A glutamine with basic neighbours, set where a helix gives way to a loop, is the most distinctive residue of this site on a YpiF family protein from Bacillaceae. The binder is an antibody Fv, numbered sequentially along each chain. Every structure here is predicted, and every binding outcome is computed from those structures rather than measured.

Target sequence: MRWTIKDIDMYLKSADYVDSAIIPLIPFGLGSNIKSTVTMGEFIGMITNELERQFKGRLLLLPQFTYMQDEEIETKKNKLFTWCTELKANGIKHIFILTSDSEWKQIESIMEDMLIWLPALPLEHLDDEAYNTMMKEQVNQLIPLFINMWREKNK

Starting Fv: VH: EVQLVESGGGLVQPGGSLRLSCAASGFLLRFYQIHWVRQAPGKGLEWVASIDLYDGDTYYADSVKGRFTISADTSKNTAYLQMNSLRAEDTAVYYCARPDGIITTPFGISLAYWGQGTLVTVSS VL: DIQMTQSPSSLSASVGDRVTITCRASQSIDNRLAWYQQKPGKAPKLLIYSASRLESGVPSRFSGSRSGTDFTLTISSLQPEDFATYYCQQGYSSRLTFGQGTKVEIK

Co-folded model of the target and the binder:
Amino acid sequence: MRWTIKDIDMYLKSADYVDSAIIPLIPFGLGSNIKSTVTMGEFIGMITNELERQFKGRLLLLPQFTYMQDEEIETKKNKLFTWCTELKANGIKHIFILTSDSEWKQIESIMEDMLIWLPALPLEHLDDEAYNTMMKEQVNQLIPLFINMWREKNK
Amino acid sequence: EVQLVESGGGLVQPGGSLRLSCAASGFLLRFYQIHWVRQAPGKGLEWVASIDLYDGDTYYADSVKGRFTISADTSKNTAYLQMNSLRAEDTAVYYCARPDGIITTPFGISLAYWGQGTLVTVSS
Amino acid sequence: DIQMTQSPSSLSASVGDRVTITCRASQSIDNRLAWYQQKPGKAPKLLIYSASRLESGVPSRFSGSRSGTDFTLTISSLQPEDFATYYCQQGYSSRLTFGQGTKVEIK
């Protein structure tokens, strides 16, 4: 389910089924690494959109969690934790946090929720067909992580 | 691109057997439901069978239960419908179909992707 | 099994007409109803899922609605490519059932 009025109407009627959320982490910065930053955000946006499509009916795809790339990791983490607390207070049992920014891996061991780090595909070097094929391969590798989390919890 | 391609249809005598194949591409079959839906000449759509390849659950229409078996080989990304003890009323175009997503519960099961169909004719 | 009673069995209409097709479930199925379009010699095409949600790539002249166990497919302004057979299908149960179909013909 996407962050739209139409899908939110369905979410409110189906809260028992929608027990999972995706938070896409999107870095923002206008410095010398802007191409890398934009590539990370675009890639995570595409991956999370496809995961929502595959799992529509159980996943709530949240608005982008956008952050200043040069913020201290502790500050970014505390802001993200506020989102996770709100979600859990409203019946979300499984939070999947997706990022291409490797800085977040530094705190993976202290996170209560699943952090999924993915190296971004090099958008400048791929034509549309090659990009789409590699995107589908990435999504197919991620699908088992979601399904296994749900199966393990439901045993 | 999601594709489903049926094969294995043909002419068969009453009491005979036939195995239909549904070759999937563009997705991993093991995570999805696969449905068989048939349509007799000049008639409406009739759901026949389904398999949820993630959970292993199978379901059959009463008209085919005990005669038909749905299965899959996930290493070949292919589903099958084994049809035994065929009758004249089994004559139809057989479609394989897939829901849009892996989990369908708040939206219900709706079949977003369909193959081209394969004709099964049961006649003496 | 859940029976789906579809009406009418056929109708004749002109381009530009508003067309309404109804489907009734034998029990409550919530909003778990799909609508399909089928042209001769072709596989069915999903138009509407969850009673009222438009499938991607389907023209906005198609809409679906629900009142209890009664479901309606509406074509607001019939186009030449809309002459086809339409089916409803309940997806509430794992054992799917279709309506009998409605053939929409040119007047």
């Amino acid at each position: 389910m996407r962050w739209t009025i139409k899908d939110i109407d369905m979410y409110l009627k189906s809260a028992d089924y929608v027990d999972s959320a995706i938070i896409p982490l999107i870095p923002f910065g206008l410095g010398s690494n802007i191409k890398s930053t934009v590539t990370m955000g675009e890639f995570i946006g595409m991956i999370t959109n496809e995961l929502e499509r595959q799992f529509k009916g159980r996943l709530l795809l949240l608005p982008q969690f956008t952050y200043m790339q040069d913020e201290e990791i502790e500050t970014k983490k505390n802001k993200l934790f506020t989102w996770c607390t709100e979600l859990k207070a409203n019946g979300i049992k499984h939070i999947f946090i997706l990022t291409s920014d490797s800085e977040w891996k530094q705190i993976e061991s202290i996170m209560e929720d699943m952090l999924i780090w993915l190296p971004a595909l090099p958008l400048e070097h791929l034509d549309d067909e090659a990009y789409n094929t590699m995107m589908k391969e990435q999504v197919n590798q991620l699908i088992p992580l979601f399904i296994n989390m749900w199966r393990e919890k439901n045993k | 691109e999601v594709q489903l391609v049926e094969s294995g249809g043909g002419l068969v005598q009453p009491g005979g057997s036939l195995r239909l194949s549904c070759a999937a591409s563009g997705f991993l079959l093991r995570f999805y439901q696969i449905h068989w839906v048939r349509q007799a000449p000049g008639k409406g759509l009739e759901w026949v069978a389904s398999i949820d390849l993630y959970d292993g659950d199978t379901y059959y229409a009463d008209s085919v239960k005990g005669r038909f078996t749905i299965s899959a080989d996930t290493s070949k990304n292919t589903a099958y419908l084994q049809m035994n003890s065929l009758r004249a009323e089994d004559t139809a175009v057989y479609y394989c179909a897939r829901p849009d997503g892996i989990i369908t519960t708040p939206f219900g099961i709706s079949l977003a992707y369909w193959g081209q169909g394969t004709l099964v004719t049961v006649s003496s | 099994d859940i029976q789906m009673t579809q009406s009418p069995s056929s109708l004749s209409a002109s381009v530009g007409d508003r067309v309404t097709i109804t489907c009734r479930a034998s029990q409550s199925i919530d909003n778990r109803l799909a609508w399909y379009q089928q042209k001769p010699g072709k596989a069915p095409k999903l138009l509407i899922y969850s009673a009222s949600r438009l499938e991607s790539g389907v023209p906005s002249r198609f809409s679906g609605s629900r009142s209890g166990t009664d479901f309606t497919l509406t074509i607001s302004s019939l186009q030449p490519e809309d002459f086809a057979t339409y089916y409803c299908q309940q997806g509430y149960s794992s054992r799917l059932t279709f309506g009998q179909g409605t053939k929409v013909e040119i007047k």

## Heavy-chain D100N

The first mutant removes the charge of heavy-chain Asp100 in CDR-H3. The starting Fv cannot be placed reliably on the target, so the aspartate has no contacts to assign. In silico, affinity declines relative to the parent sequence. The mutant cannot be placed either, which leaves no structural explanation, and the aspartate stays.

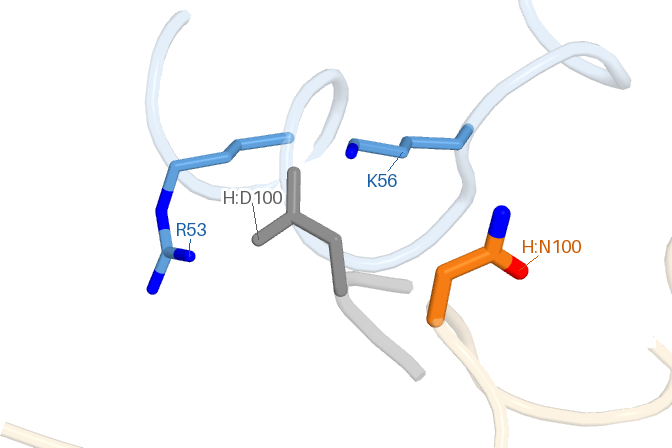
Heavy-chain D100N, with the old side chain in gray, the new one in orange, and target Arg53 and Lys56 in blue. Each close-up shows one of several predicted models, with close polar atoms joined by dashes; some don't hold up in repeat predictions, and the text doesn't count them.

## Light-chain S52D+S94T

Two light-chain serines change, Ser52 in CDR-L2 and Ser94 in CDR-L3, neither with a defined partner. The prediction is a large improvement, and this mutant becomes the parent sequence.

The Fv now settles into a definite pose. Light-chain Asp52 forms a salt bridge and a backbone hydrogen bond with target Lys6, while light-chain Thr94 makes no lasting contact. Charge pairing is a plausible reason, but neither mutation is tested alone.

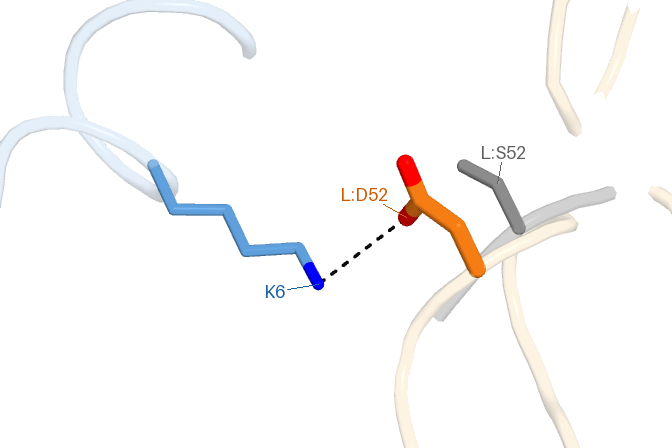
Light-chain S52D beside target Lys6.

## Heavy-chain T105Y

Heavy-chain Thr105, in CDR-H3, rests against target Tyr17. Following T105Y, the complex is predicted to be more stable, and the mutation is carried forward.

The new tyrosine meets the same partner, presumably offering its ring a broader surface than threonine can. The gain comes despite two losses: the salt bridge from heavy-chain Asp100 to target Arg53, and the contact of heavy-chain Pro106 with target Gly57.

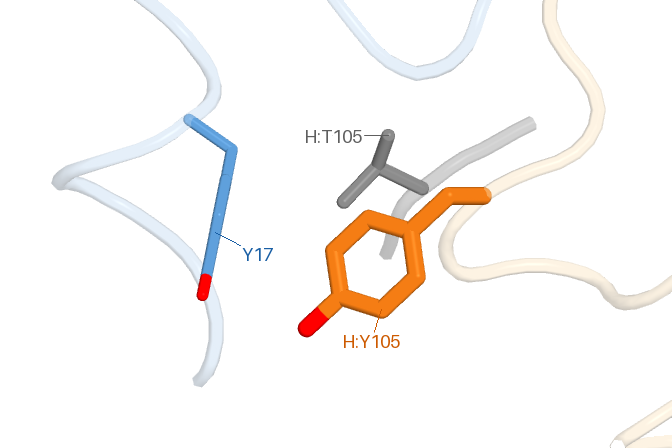
Heavy-chain T105Y beside target Tyr17.

## Heavy-chain G101P+Y105F

Heavy-chain Gly101, which grazes target Arg53 and Gln54, becomes proline, while heavy-chain Tyr105, lying against target Tyr17, loses its hydroxyl. In the prediction, the pair falls far short of the parent sequence and is dropped.

No reliable pose survives. Proline may forbid a backbone shape that glycine allows, although the missing hydroxyl could also contribute.

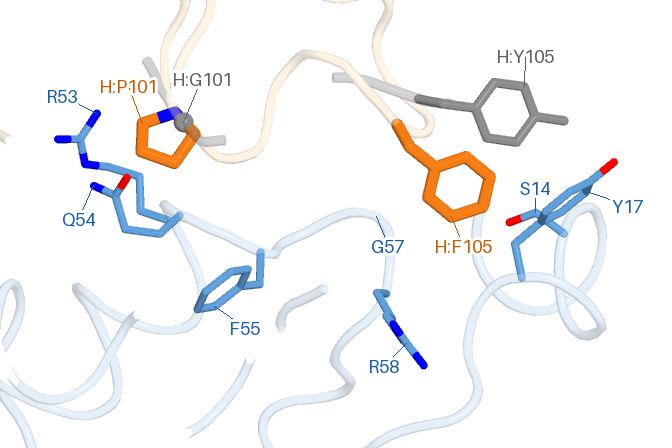
Heavy-chain G101P+Y105F laid onto the parent's pose, with target Ser14, Tyr17, Arg53, Gln54, Phe55, Gly57 and Arg58.

## Heavy-chain I103P

Heavy-chain Ile103, in CDR-H3, hydrogen-bonds backbone to backbone with target Gln54 and nestles against target Phe55, Gly57 and Arg58. With proline here, computed affinity drops steeply relative to the parent sequence, so isoleucine stays.

The Fv loses its defined placement. Proline has no amide hydrogen to donate and restricts the main chain, so it probably upsets both the backbone pairing and the packing.

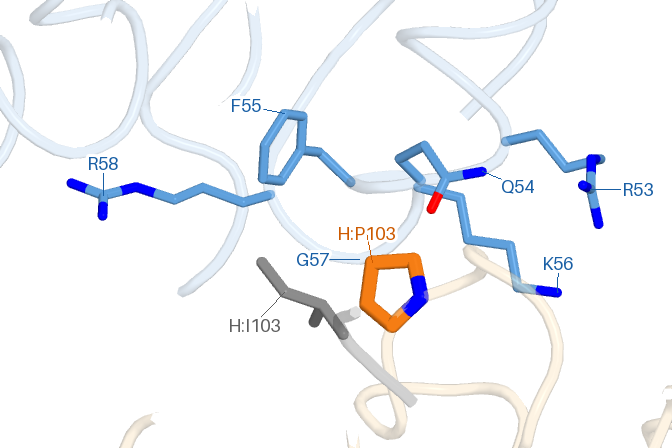
Heavy-chain I103P laid onto the parent's pose, with target residues Arg53 through Arg58.

## Heavy-chain G26Y+P106E

Heavy-chain Gly26, in CDR-H1, makes a backbone hydrogen bond to target Asn140, and heavy-chain Pro106, in CDR-H3, lies against target Met1 and Met10. Replacing them with tyrosine and glutamate is predicted to be a severe impairment, and neither is kept.

The model finds no convincing docking. Tyrosine might strain CDR-H1, and a carboxylate is a poor companion for methionines, but the two effects cannot be separated.

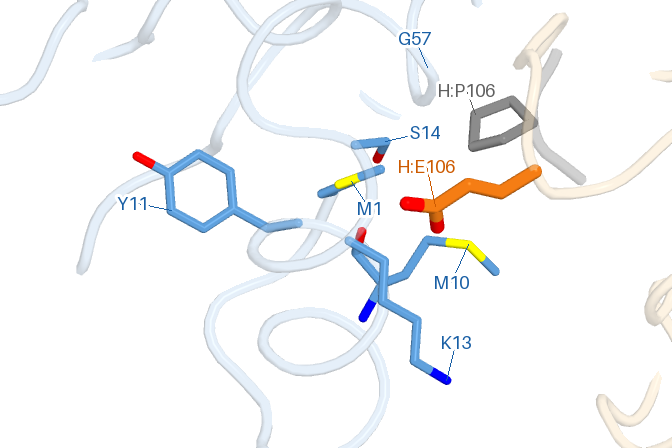
Heavy-chain P106E laid onto the parent's pose, with target Met1, Met10, Tyr11, Lys13, Ser14 and Gly57.

## Light-chain Y49N+R53L

Light-chain Tyr49, in the framework, only brushes target Lys56. Light-chain Arg53, in CDR-L2, lies along target Lys6, hydrogen-bonds to its backbone and forms a salt bridge with target Asp7. Following Y49N+R53L, the modelled complex is far less stable, and the parent sequence stands.

There is no trustworthy pose to inspect. Leucine cannot reproduce the arginine's polar bonds, and losing the framework ring could also loosen nearby loops.

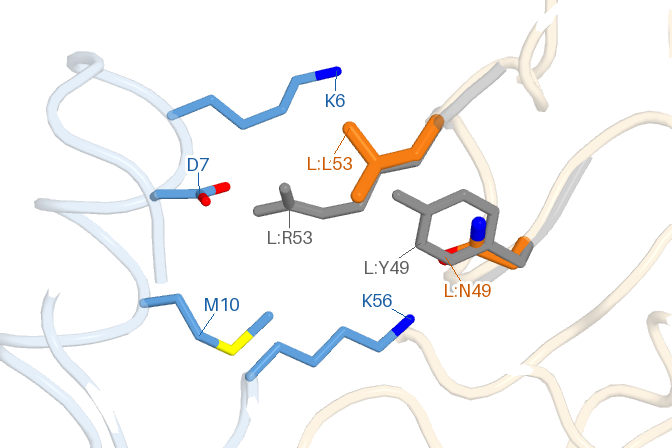
Light-chain Y49N+R53L laid onto the parent's pose, with target Lys6, Asp7, Met10 and Lys56.

## Light-chain R53S

Light-chain Arg53, the partner of target Lys6 and Asp7, now changes alone, to serine. The mutant is predicted to underperform the parent sequence and is set aside.

Serine scarcely reaches target Lys6, and the bridge to target Asp7 is gone. Heavy-chain Asp100 regains its salt bridge with target Arg53, apparently without making up the difference. The light-chain position seems to need arginine's reach and charge.

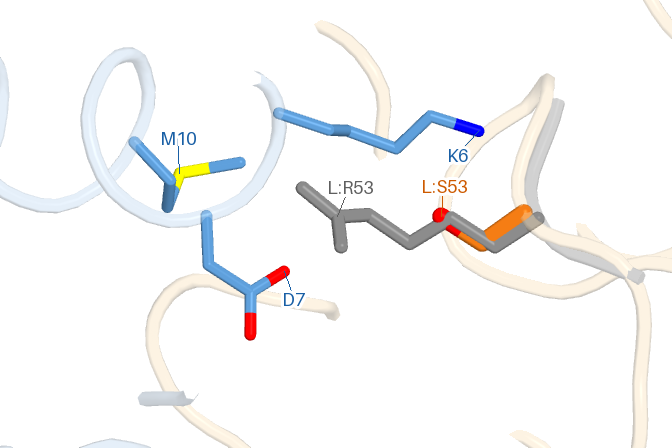
Light-chain R53S with target Lys6, Asp7 and Met10.

## Heavy-chain F31I

Heavy-chain Phe31, in CDR-H1, covers a nonpolar helical patch formed by target Ile143, Pro144 and Ile147. In silico, F31I has much lower affinity than the parent sequence, so phenylalanine remains.

Isoleucine reaches only target Ile147. Heavy-chain Tyr32 also loses its packing against target Gln54, and light-chain Arg53 its hydrogen bond to target Lys6. Hydrophobicity alone appears insufficient, probably because it takes a broad ring to span the patch.

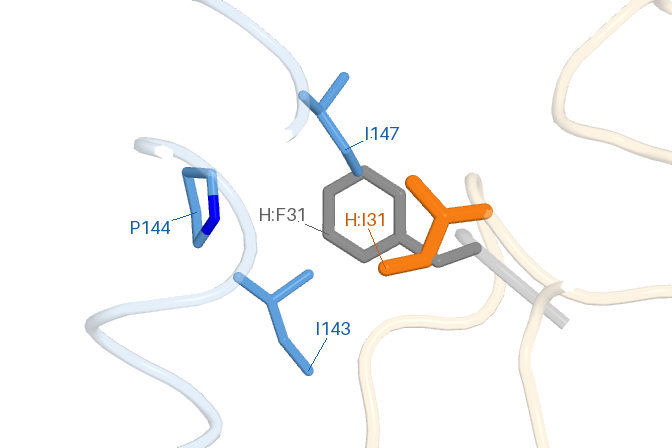
Heavy-chain F31I with target Ile143, Pro144 and Ile147.

## Heavy-chain R98W

Heavy-chain Arg98, at the base of CDR-H3, sits close to another positive charge, target Arg53. Exchanging it for tryptophan gives a large predicted impairment, and the arginine is retained.

The Fv no longer docks in a defined way. The contacts do not explain this, since removing a repulsion should help. Perhaps arginine supports the loop, or the indole does not fit.

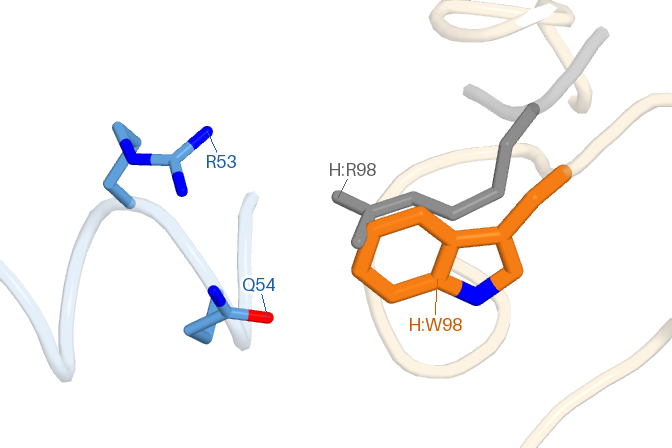
Heavy-chain R98W laid onto the parent's pose, with target Arg53 and Gln54.

## Heavy-chain L28Y

Heavy-chain Leu28, in CDR-H1, makes glancing contact with target Asn140. Following L28Y, the computed complex is more stable, and the mutation joins the parent sequence.

Tyrosine now packs against that asparagine. The longer, flat side chain probably fills space that leucine leaves open.

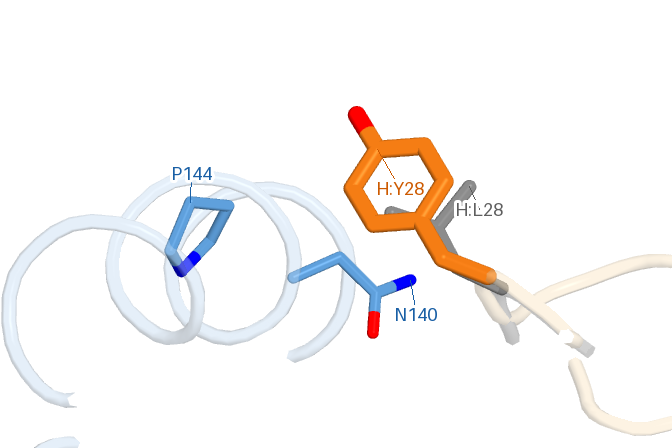
Heavy-chain L28Y with target Asn140 and Pro144.

## Heavy-chain D100N + light-chain R32A

In the current parent sequence, heavy-chain Asp100 makes a backbone hydrogen bond to target Arg53 and a salt bridge with target Lys56. Light-chain Arg32, in CDR-L1, has no persistent partner. Changing them to asparagine and alanine is predicted to roughly match the parent sequence, which stays in place.

The asparagine only skims target Arg53, Gln54 and Lys56, and the alanine finds no partner. Heavy-chain Ile102 gains packing against target Gln54, while target Arg53 loses both its hydrogen bond with heavy-chain Tyr113 and its unfavorable proximity to heavy-chain Arg98. Light-chain Arg53 approaches the like-charged target Arg2. These gains and losses may simply cancel.

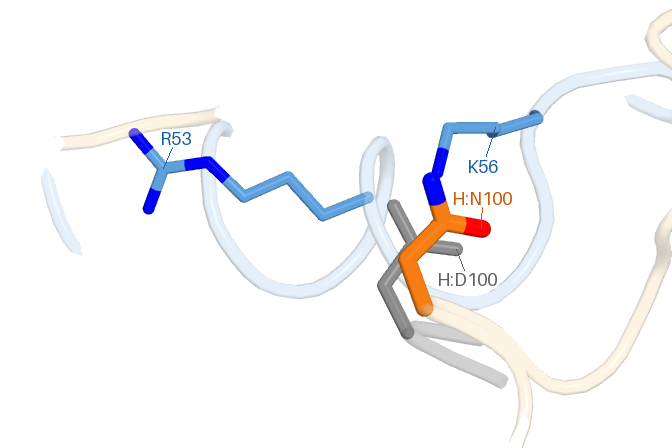
Heavy-chain D100N with target Arg53 and Lys56.

## Heavy-chain L53P + light-chain R32A

Neither heavy-chain Leu53, in CDR-H2, nor light-chain Arg32 consistently touches the target. With proline and alanine in their places, computed affinity is on par with the parent sequence, and the pair is not adopted.

The new residues are equally unengaged, which probably explains the indifference. Light-chain Arg53 again comes near target Arg2.

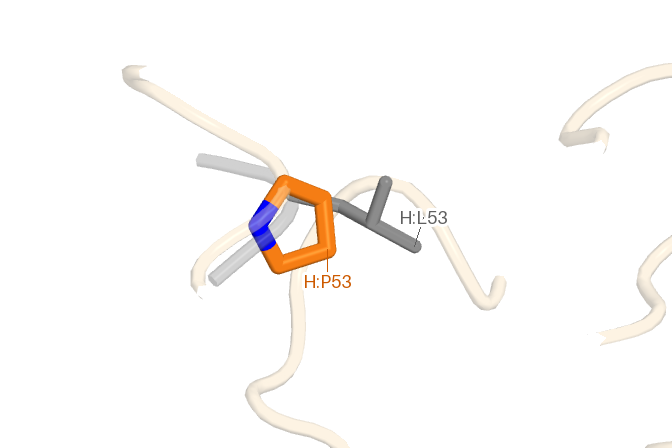
Heavy-chain L53P, with no target residue close enough to draw.

## Heavy-chain L53P

Heavy-chain Leu53, still without a regular target partner, now becomes proline on its own. The prediction is a wash, and the parent sequence is unchanged.

Proline makes no stable contact either. Heavy-chain Tyr54 slips off target Ile147, and heavy-chain Ile103 off target Arg58, at no evident cost. Comparison with the previous mutant suggests that light-chain R32A is also about neutral.

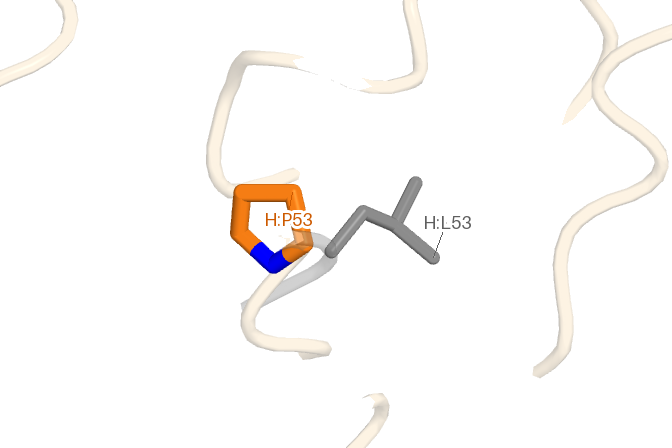
Heavy-chain L53P as a single mutation, with no target residue near enough to show.

## Heavy-chain G101N

Heavy-chain Gly101, lightly touching target Arg53 and Gln54, becomes asparagine. The resulting complex is predicted to be far less stable than that of the parent sequence, so glycine stays.

Asparagine presses against target Gln54 and Lys56, and light-chain Tyr49 gains a hydrogen bond to that lysine. However, heavy-chain Ile103 loses its backbone pairing with target Gln54, and heavy-chain Tyr113 its hydrogen bond to target Arg53. A side chain here probably distorts the loop, which would also fit the earlier mutant containing G101P.

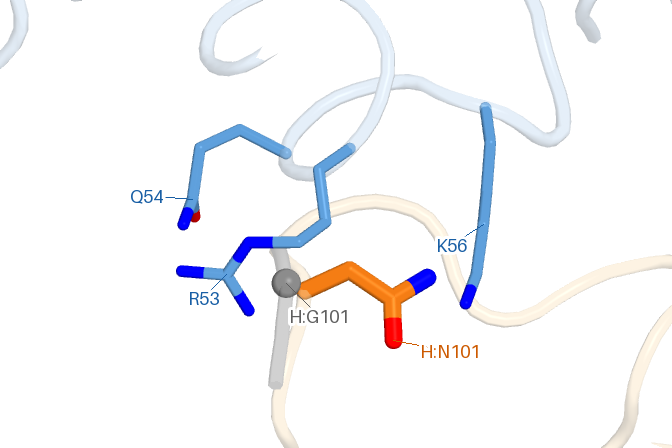
Heavy-chain G101N with target Arg53, Gln54 and Lys56.

## What the target asks of a binder

The best design carries light-chain S52D+S94T and heavy-chain L28Y+T105Y. It is predicted to bind far better than the starting Fv, though its modelled interface is only moderately confident.

Final Fv: VH: EVQLVESGGGLVQPGGSLRLSCAASGFYLRFYQIHWVRQAPGKGLEWVASIDLYDGDTYYADSVKGRFTISADTSKNTAYLQMNSLRAEDTAVYYCARPDGIITYPFGISLAYWGQGTLVTVSS VL: DIQMTQSPSSLSASVGDRVTITCRASQSIDNRLAWYQQKPGKAPKLLIYSADRLESGVPSRFSGSRSGTDFTLTISSLQPEDFATYYCQQGYSTRLTFGQGTKVEIK

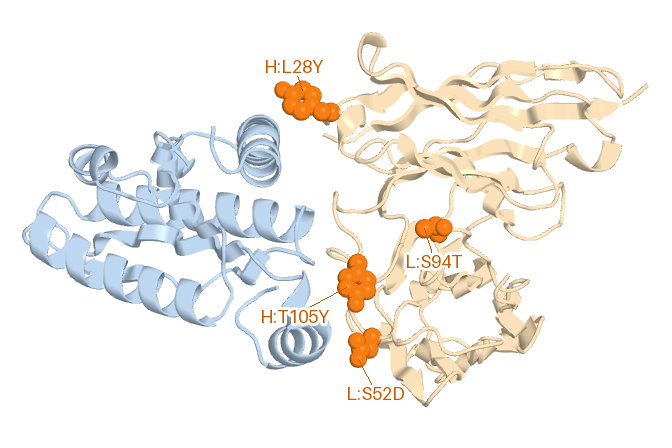
The whole final complex, with the target in pale blue, the binder in pale orange, and side chains that differ from the start as orange spheres.

The predictions favor a CDR-H3 that pairs its backbone with target Gln54 through heavy-chain Ile102 and Ile103, both also packing against target Phe55, with glycine just before them. Further along, they favor heavy-chain Tyr105 against target Tyr17, with the nonpolar heavy-chain Pro106 and Phe107 over target Met1 and Met10.

In CDR-H1 they favor aromatic rings: heavy-chain Phe31 across target Ile143, Pro144 and Ile147, and heavy-chain Tyr28 against target Asn140. In CDR-L2 they favor complementary charges, with light-chain Arg53 facing target Asp7 and light-chain Asp52, tested only alongside S94T, facing target Lys6.

Heavy-chain position 53 and light-chain position 32 tolerate the mutations tried. The predictions argue against a side chain at heavy-chain 101, proline at heavy-chain 103, tryptophan at heavy-chain 98, and shrinking heavy-chain Phe31 or light-chain Arg53.